# Replacements in a minibinder against an AraC family regulator

The target was an AraC family transcriptional regulator from Apibacter adventoris, possibly a single domain of it.

Target sequence: MKLSVIREVRTNNFNDSEIINKIQTLWNDSMQDIQKLNYKGNIYGVYHKYESNYKGDYTVSIMIEDNKKGIELSLENYKIFNEEKTDKESVFLTWHKIWKLEEDGKLHRAYTYDFEKYDPSGRIEIYIKEK

Starting minibinder: DDFDFDFDFDDDDDGGGPSPASLYMRRMGFSLFFHALAAMVEELKELRAEVDDSDDEDAEAKEAEFERAKRNFERNRRRFKKAARRIMRAAR

All structures and binding effects described here were predicted by computation, and none was measured.

## Glutamate 43 to arginine

Changing glutamate 43 to arginine in the binder's first helix left the ranking about level. Both side chains lay against target Phe14, although arginine put a positive charge near target Lys55. The starting design was kept.

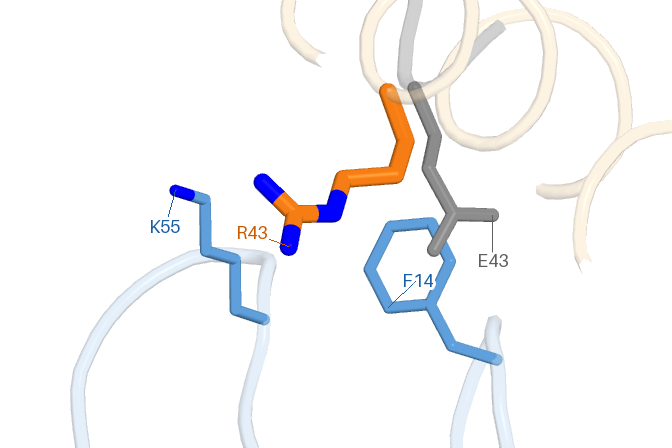
Glutamate 43 to arginine beside Phe14 and Lys55, with the old side chain gray, the new one orange and target residues blue. Here and below, any dashes link polar atoms that lie close in one sampled model; the text follows the consensus of the predictions, so the two can differ.

## Glycine 15 to glutamate

Glycine 15 to glutamate had a neutral predicted effect and was dropped. This binder loop position made no lasting contact with the target in either form.

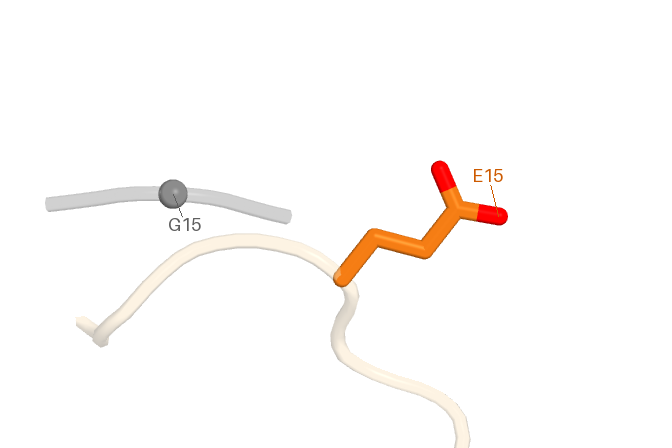
Glycine 15 to glutamate, with the old binder overlaid on the new pose and no target residue near enough to draw.

## Histidine 35 to alanine and asparagine 72 to glutamine

With histidine 35 changed to alanine and asparagine 72 to glutamine, the candidate ranked far lower and was discarded. His35, in the first helix, had nestled among target Tyr47, Tyr58, Trp95 and Trp99, hydrogen bonding to Tyr58. Alanine reached neither tyrosine, and the binder shifted. In the second helix, Gln72 hydrogen bonded to target Asn15, whereas asparagine had only grazed Phe14. Emptying the aromatic pocket was a plausible cause, but neither replacement was tested alone.

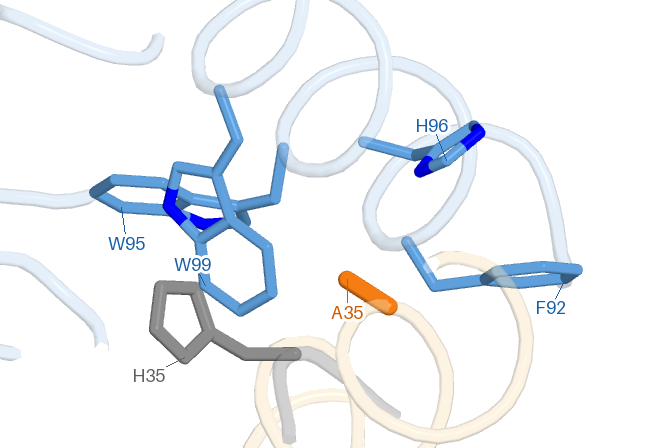
Histidine 35 to alanine near target Phe92, Trp95, His96 and Trp99, with the old binder overlaid on the new pose.

## Glutamate 43 to serine

Glutamate 43 to serine ranked alongside the best design so far, which stayed in place. Even this small, uncharged residue still touched target Phe14, suggesting that the contact did not require a long side chain.

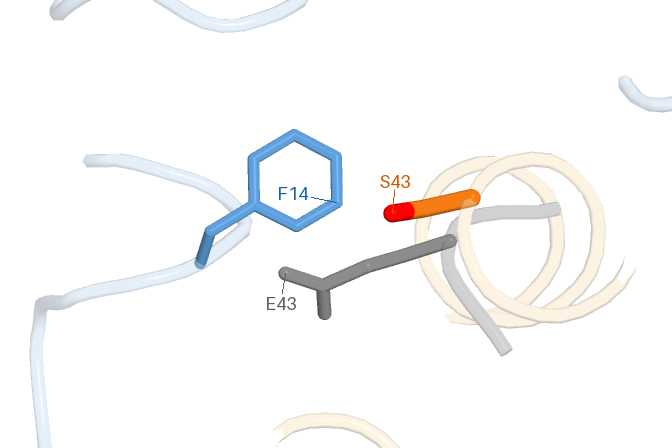
Glutamate 43 to serine beside target Phe14.

## Glutamate 43 to lysine

Glutamate 43 to lysine made no clear predicted difference and was set aside. Contact with target Phe14 persisted, while the binder's opening loop lost a hydrogen bond and a salt bridge to target Lys88. Position 43 appeared indifferent to charge.

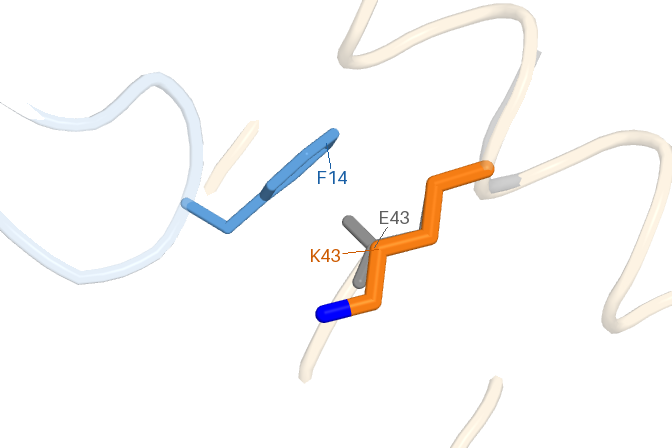
Glutamate 43 to lysine beside target Phe14.

## Leucine 37 to alanine and alanine 38 to methionine

The predicted effect of leucine 37 to alanine with alanine 38 to methionine was negative, so neither was kept. In the first helix, Ala37 only brushed target Phe92, which leucine had rested against, and binder Val41 lost that ring too. Met38 added target Trp95 and His96 to alanine's contacts with Phe92 and Trp99. Uncovering Phe92 or crowding the target helix could each have been responsible.

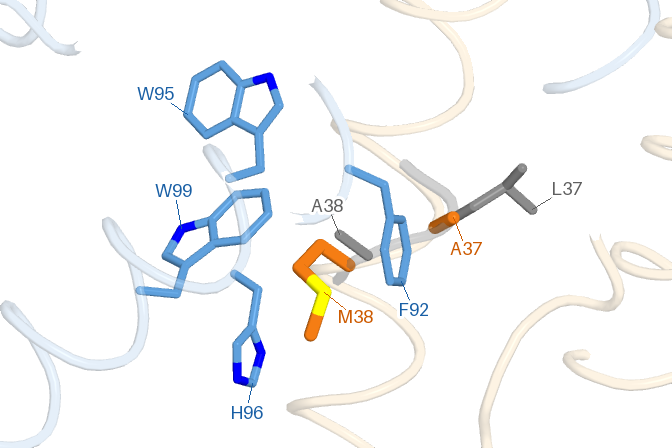
Leucine 37 to alanine and alanine 38 to methionine against target Phe92, Trp95, His96 and Trp99.

## Glutamate 42 to histidine and glutamate 43 to arginine

Pairing glutamate 42 to histidine with glutamate 43 to arginine produced a candidate that ranked higher. Binder Glu42 had sat near target Glu103, like charge against like. Histidine instead lay against target Tyr54, Trp99 and Glu103, while Arg43 touched Phe14 and Lys55. Since Arg43 alone had been neutral, the gain probably came from histidine relieving repulsion and meeting the aromatic rings, perhaps with help from its neighbor. Both replacements were carried forward.

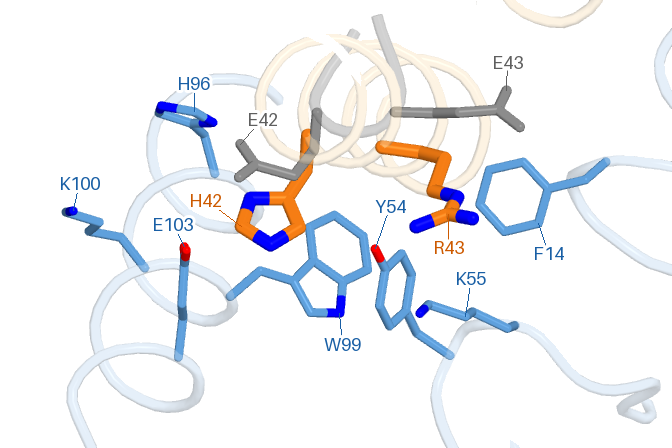
Glutamate 42 to histidine and glutamate 43 to arginine among target Phe14, Tyr54, Lys55, Trp99 and Glu103.

## Tyrosine 24 to glutamine

Tyrosine 24 to glutamine, early in the first helix, had a positive predicted effect and gave the new best design so far. Tyrosine had lain along target Tyr118, Asp119, Pro120 and Gly122, hydrogen bonding to the Tyr118 backbone. Glutamine kept that bond, added others to the backbones of Gly41 and Asp119, and touched Ile43. Its flexible amide, both donor and acceptor, probably suited this exposed backbone better. Binder Met25 also gained contact with target Ile34 and Ile43.

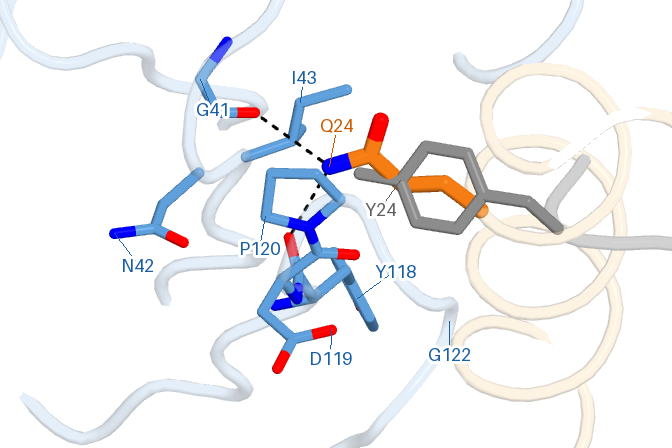
Tyrosine 24 to glutamine near target Gly41, Ile43, Tyr118, Asp119 and Pro120.

## Arginine 79 to lysine and alanine 91 to valine

Arginine 79 to lysine and alanine 91 to valine, both in the second helix, together left the ranking essentially unchanged and were not retained. Lysine reproduced arginine's hydrogen bond to the target's Ser17 backbone and its contact with Ile20. Valine, like alanine, met target Trp27.

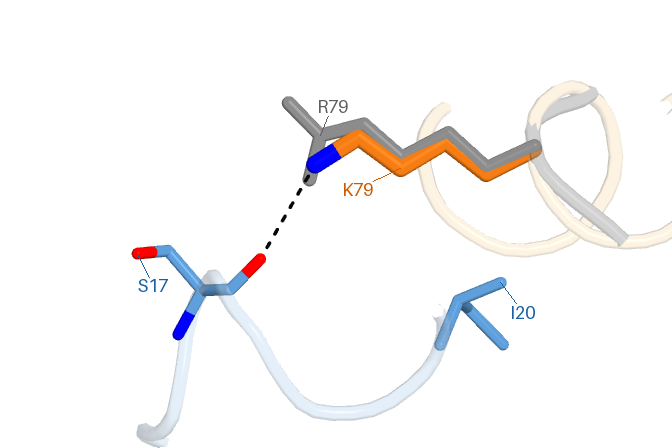
Arginine 79 to lysine beside target Ser17 and Ile20.

## Isoleucine 87 to lysine

The candidate carrying isoleucine 87 to lysine ranked lower and was dropped. Lysine still touched target Trp27, but binder Ala90 and Ala91 no longer did. A flexible, charged side chain was probably less able than isoleucine to seat the end of the second helix on that ring.

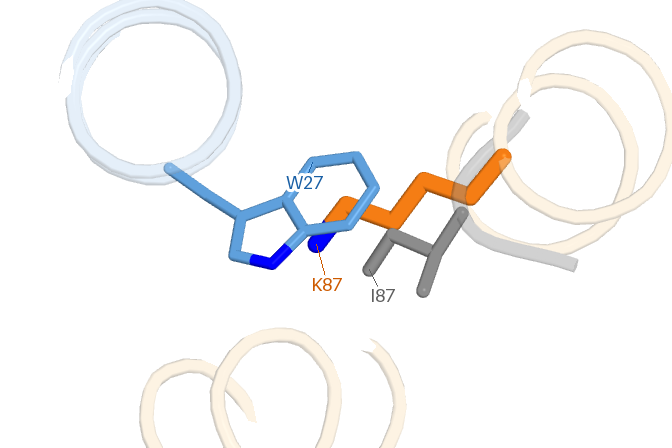
Isoleucine 87 to lysine against target Trp27.

## Methionine 28 to alanine and histidine 35 to arginine

Methionine 28 to alanine with histidine 35 to arginine ranked about level and was not adopted. Binder Ala28 kept target Tyr118 but gave up Trp27 and Ile62. Arg35 kept target Tyr47, Trp95 and Trp99, lost Tyr58 and approached the like-charged Arg109. Arginine's flat, charged tip can stack on aromatic rings, which may explain why the pocket tolerated it.

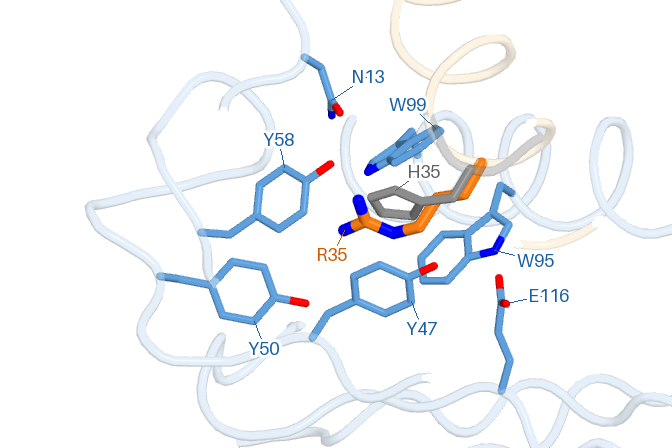
Histidine 35 to arginine among target Tyr47, Tyr58, Trp95 and Trp99.

## Glutamate 46 to glutamine

For glutamate 46 to glutamine, the predicted effect was neutral, and glutamate stayed. This first-helix residue kept its hydrogen bond to target Tyr54 but lost both a salt bridge to Lys55 and a like-charge pairing with Glu103. The two changes may have canceled.

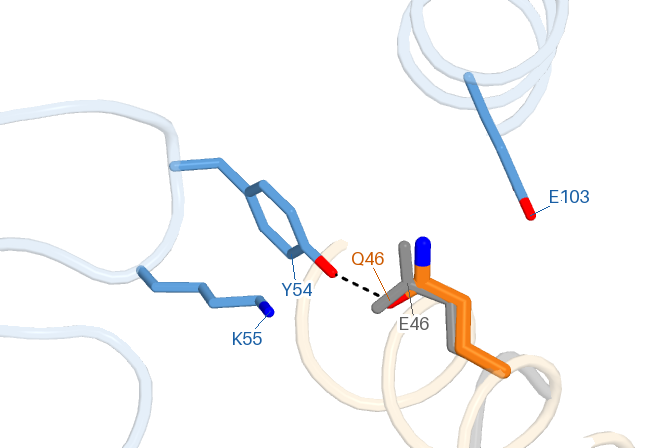
Glutamate 46 to glutamine near target Tyr54, Lys55 and Glu103.

## Histidine 35 to arginine and alanine 90 to arginine

Combining histidine 35 to arginine with alanine 90 to arginine brought no real change in rank, so neither was kept. Binder Arg35 again lost target Tyr58 and neared Arg109 while holding the other rings. Arg90 preserved contact with target Trp27 and added a hydrogen bond to Asn28.

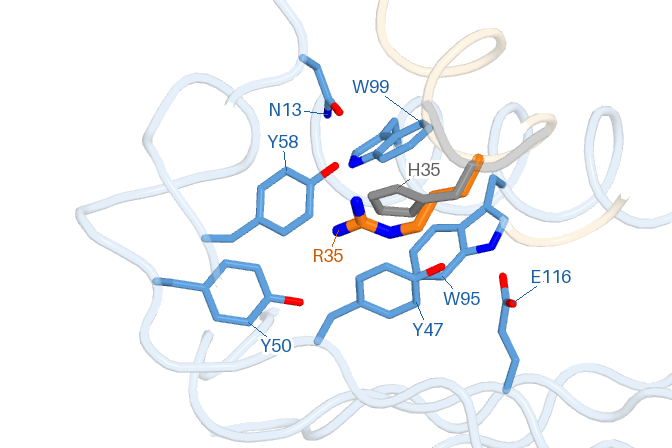
Histidine 35 to arginine beside target Tyr47, Tyr58, Trp95 and Trp99.

## Phenylalanine 33 to valine and histidine 42 to phenylalanine

Phenylalanine 33 to valine plus histidine 42 to phenylalanine ranked with the best design so far, without displacing it. In the first helix, Val33 kept target Ile23 but lost Ile20 and Gln24. Phe42 spread beyond target Tyr54 and Trp99 to His96, Lys100 and Glu103. A gain at one site might have masked a loss at the other.

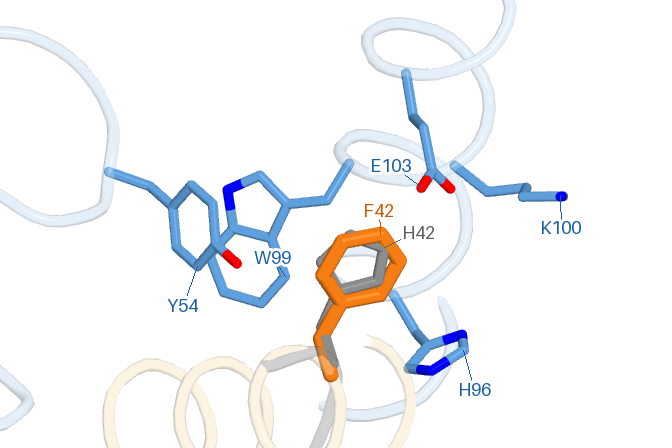
Histidine 42 to phenylalanine among target Tyr54, His96, Trp99, Lys100 and Glu103.

## Asparagine 76 to glutamine

Asparagine 76 to glutamine had no clear predicted effect and was left behind. From the second helix, the longer amide kept target Ile20, reached Ile19 and hydrogen bonded to the Ser17 backbone. The contacts did not explain the absence of a gain.

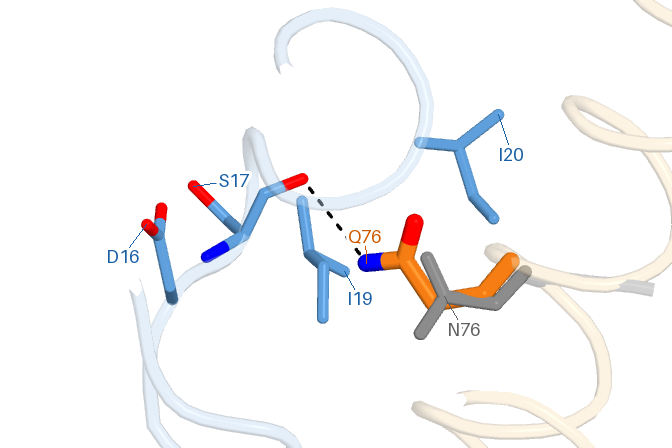
Asparagine 76 to glutamine near target Ser17, Ile19 and Ile20.

## Phenylalanine 34 to leucine

The ranking held steady with phenylalanine 34 to leucine, and phenylalanine remained. Both first-helix side chains met target Lys88, Val91 and Phe92, suggesting that hydrophobic bulk could serve here without a ring.

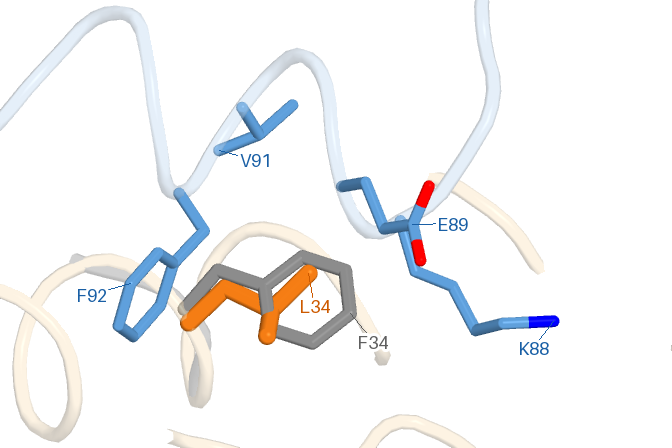
Phenylalanine 34 to leucine against target Lys88, Val91 and Phe92.

## Arginine 27 to lysine and glutamate 46 to aspartate

Arginine 27 to lysine with glutamate 46 to aspartate had a neutral predicted effect and was not carried forward. Binder Lys27 kept contact with target Ile124 and a hydrogen bond to the Gly122 backbone, but lost the Glu83 salt bridge. The shorter Asp46 lost its bonds to target Tyr54 and Lys55 while staying near Glu103. These polar links appeared dispensable, though new contacts from binder Ala39 and His42 may have compensated.

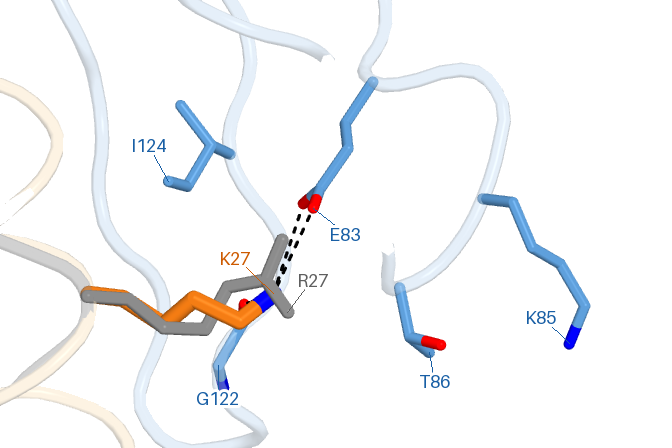
Arginine 27 to lysine near target Glu83, Gly122 and Ile124.

## The final design and what the predictions favored

The best design overall carried tyrosine 24 to glutamine, glutamate 42 to histidine and glutamate 43 to arginine. It ranked higher than the start, with a confidently predicted interface.

Final sequence: DDFDFDFDFDDDDDGGGPSPASLQMRRMGFSLFFHALAAMVHRLKELRAEVDDSDDEDAEAKEAEFERAKRNFERNRRRFKKAARRIMRAAR

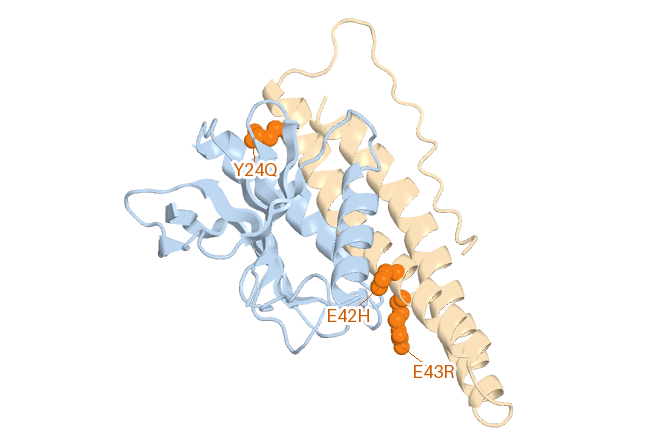
The final complex, with the target pale blue, the binder pale orange and the replaced side chains as orange spheres.

The predictions favored a first helix that covered the target's hydrophobic surface and met its backbone with polar groups. Binder position 24 did better with an amide reaching the backbones of target Gly41, Tyr118 and Asp119. Position 42 appeared to suit a ring, histidine or possibly phenylalanine, against target Tyr54 and Trp99. Position 35 seemed to need a sizable residue, histidine or arginine, in the aromatic pocket. Around target Phe92, the predictions accepted phenylalanine or leucine at 34 and preferred Leu37 paired with a small Ala38. On the second helix, they favored hydrophobic Ile87 against target Trp27.

Binder positions 15, 43, 46 and 76 tolerated the replacements tried, and extra contacts did not reliably raise the rank. The predictions argued against lysine at 87 and against moving bulk from 37 to 38. With less certainty, they also disfavored alanine at 35 and an acid at 42 beside target Glu103.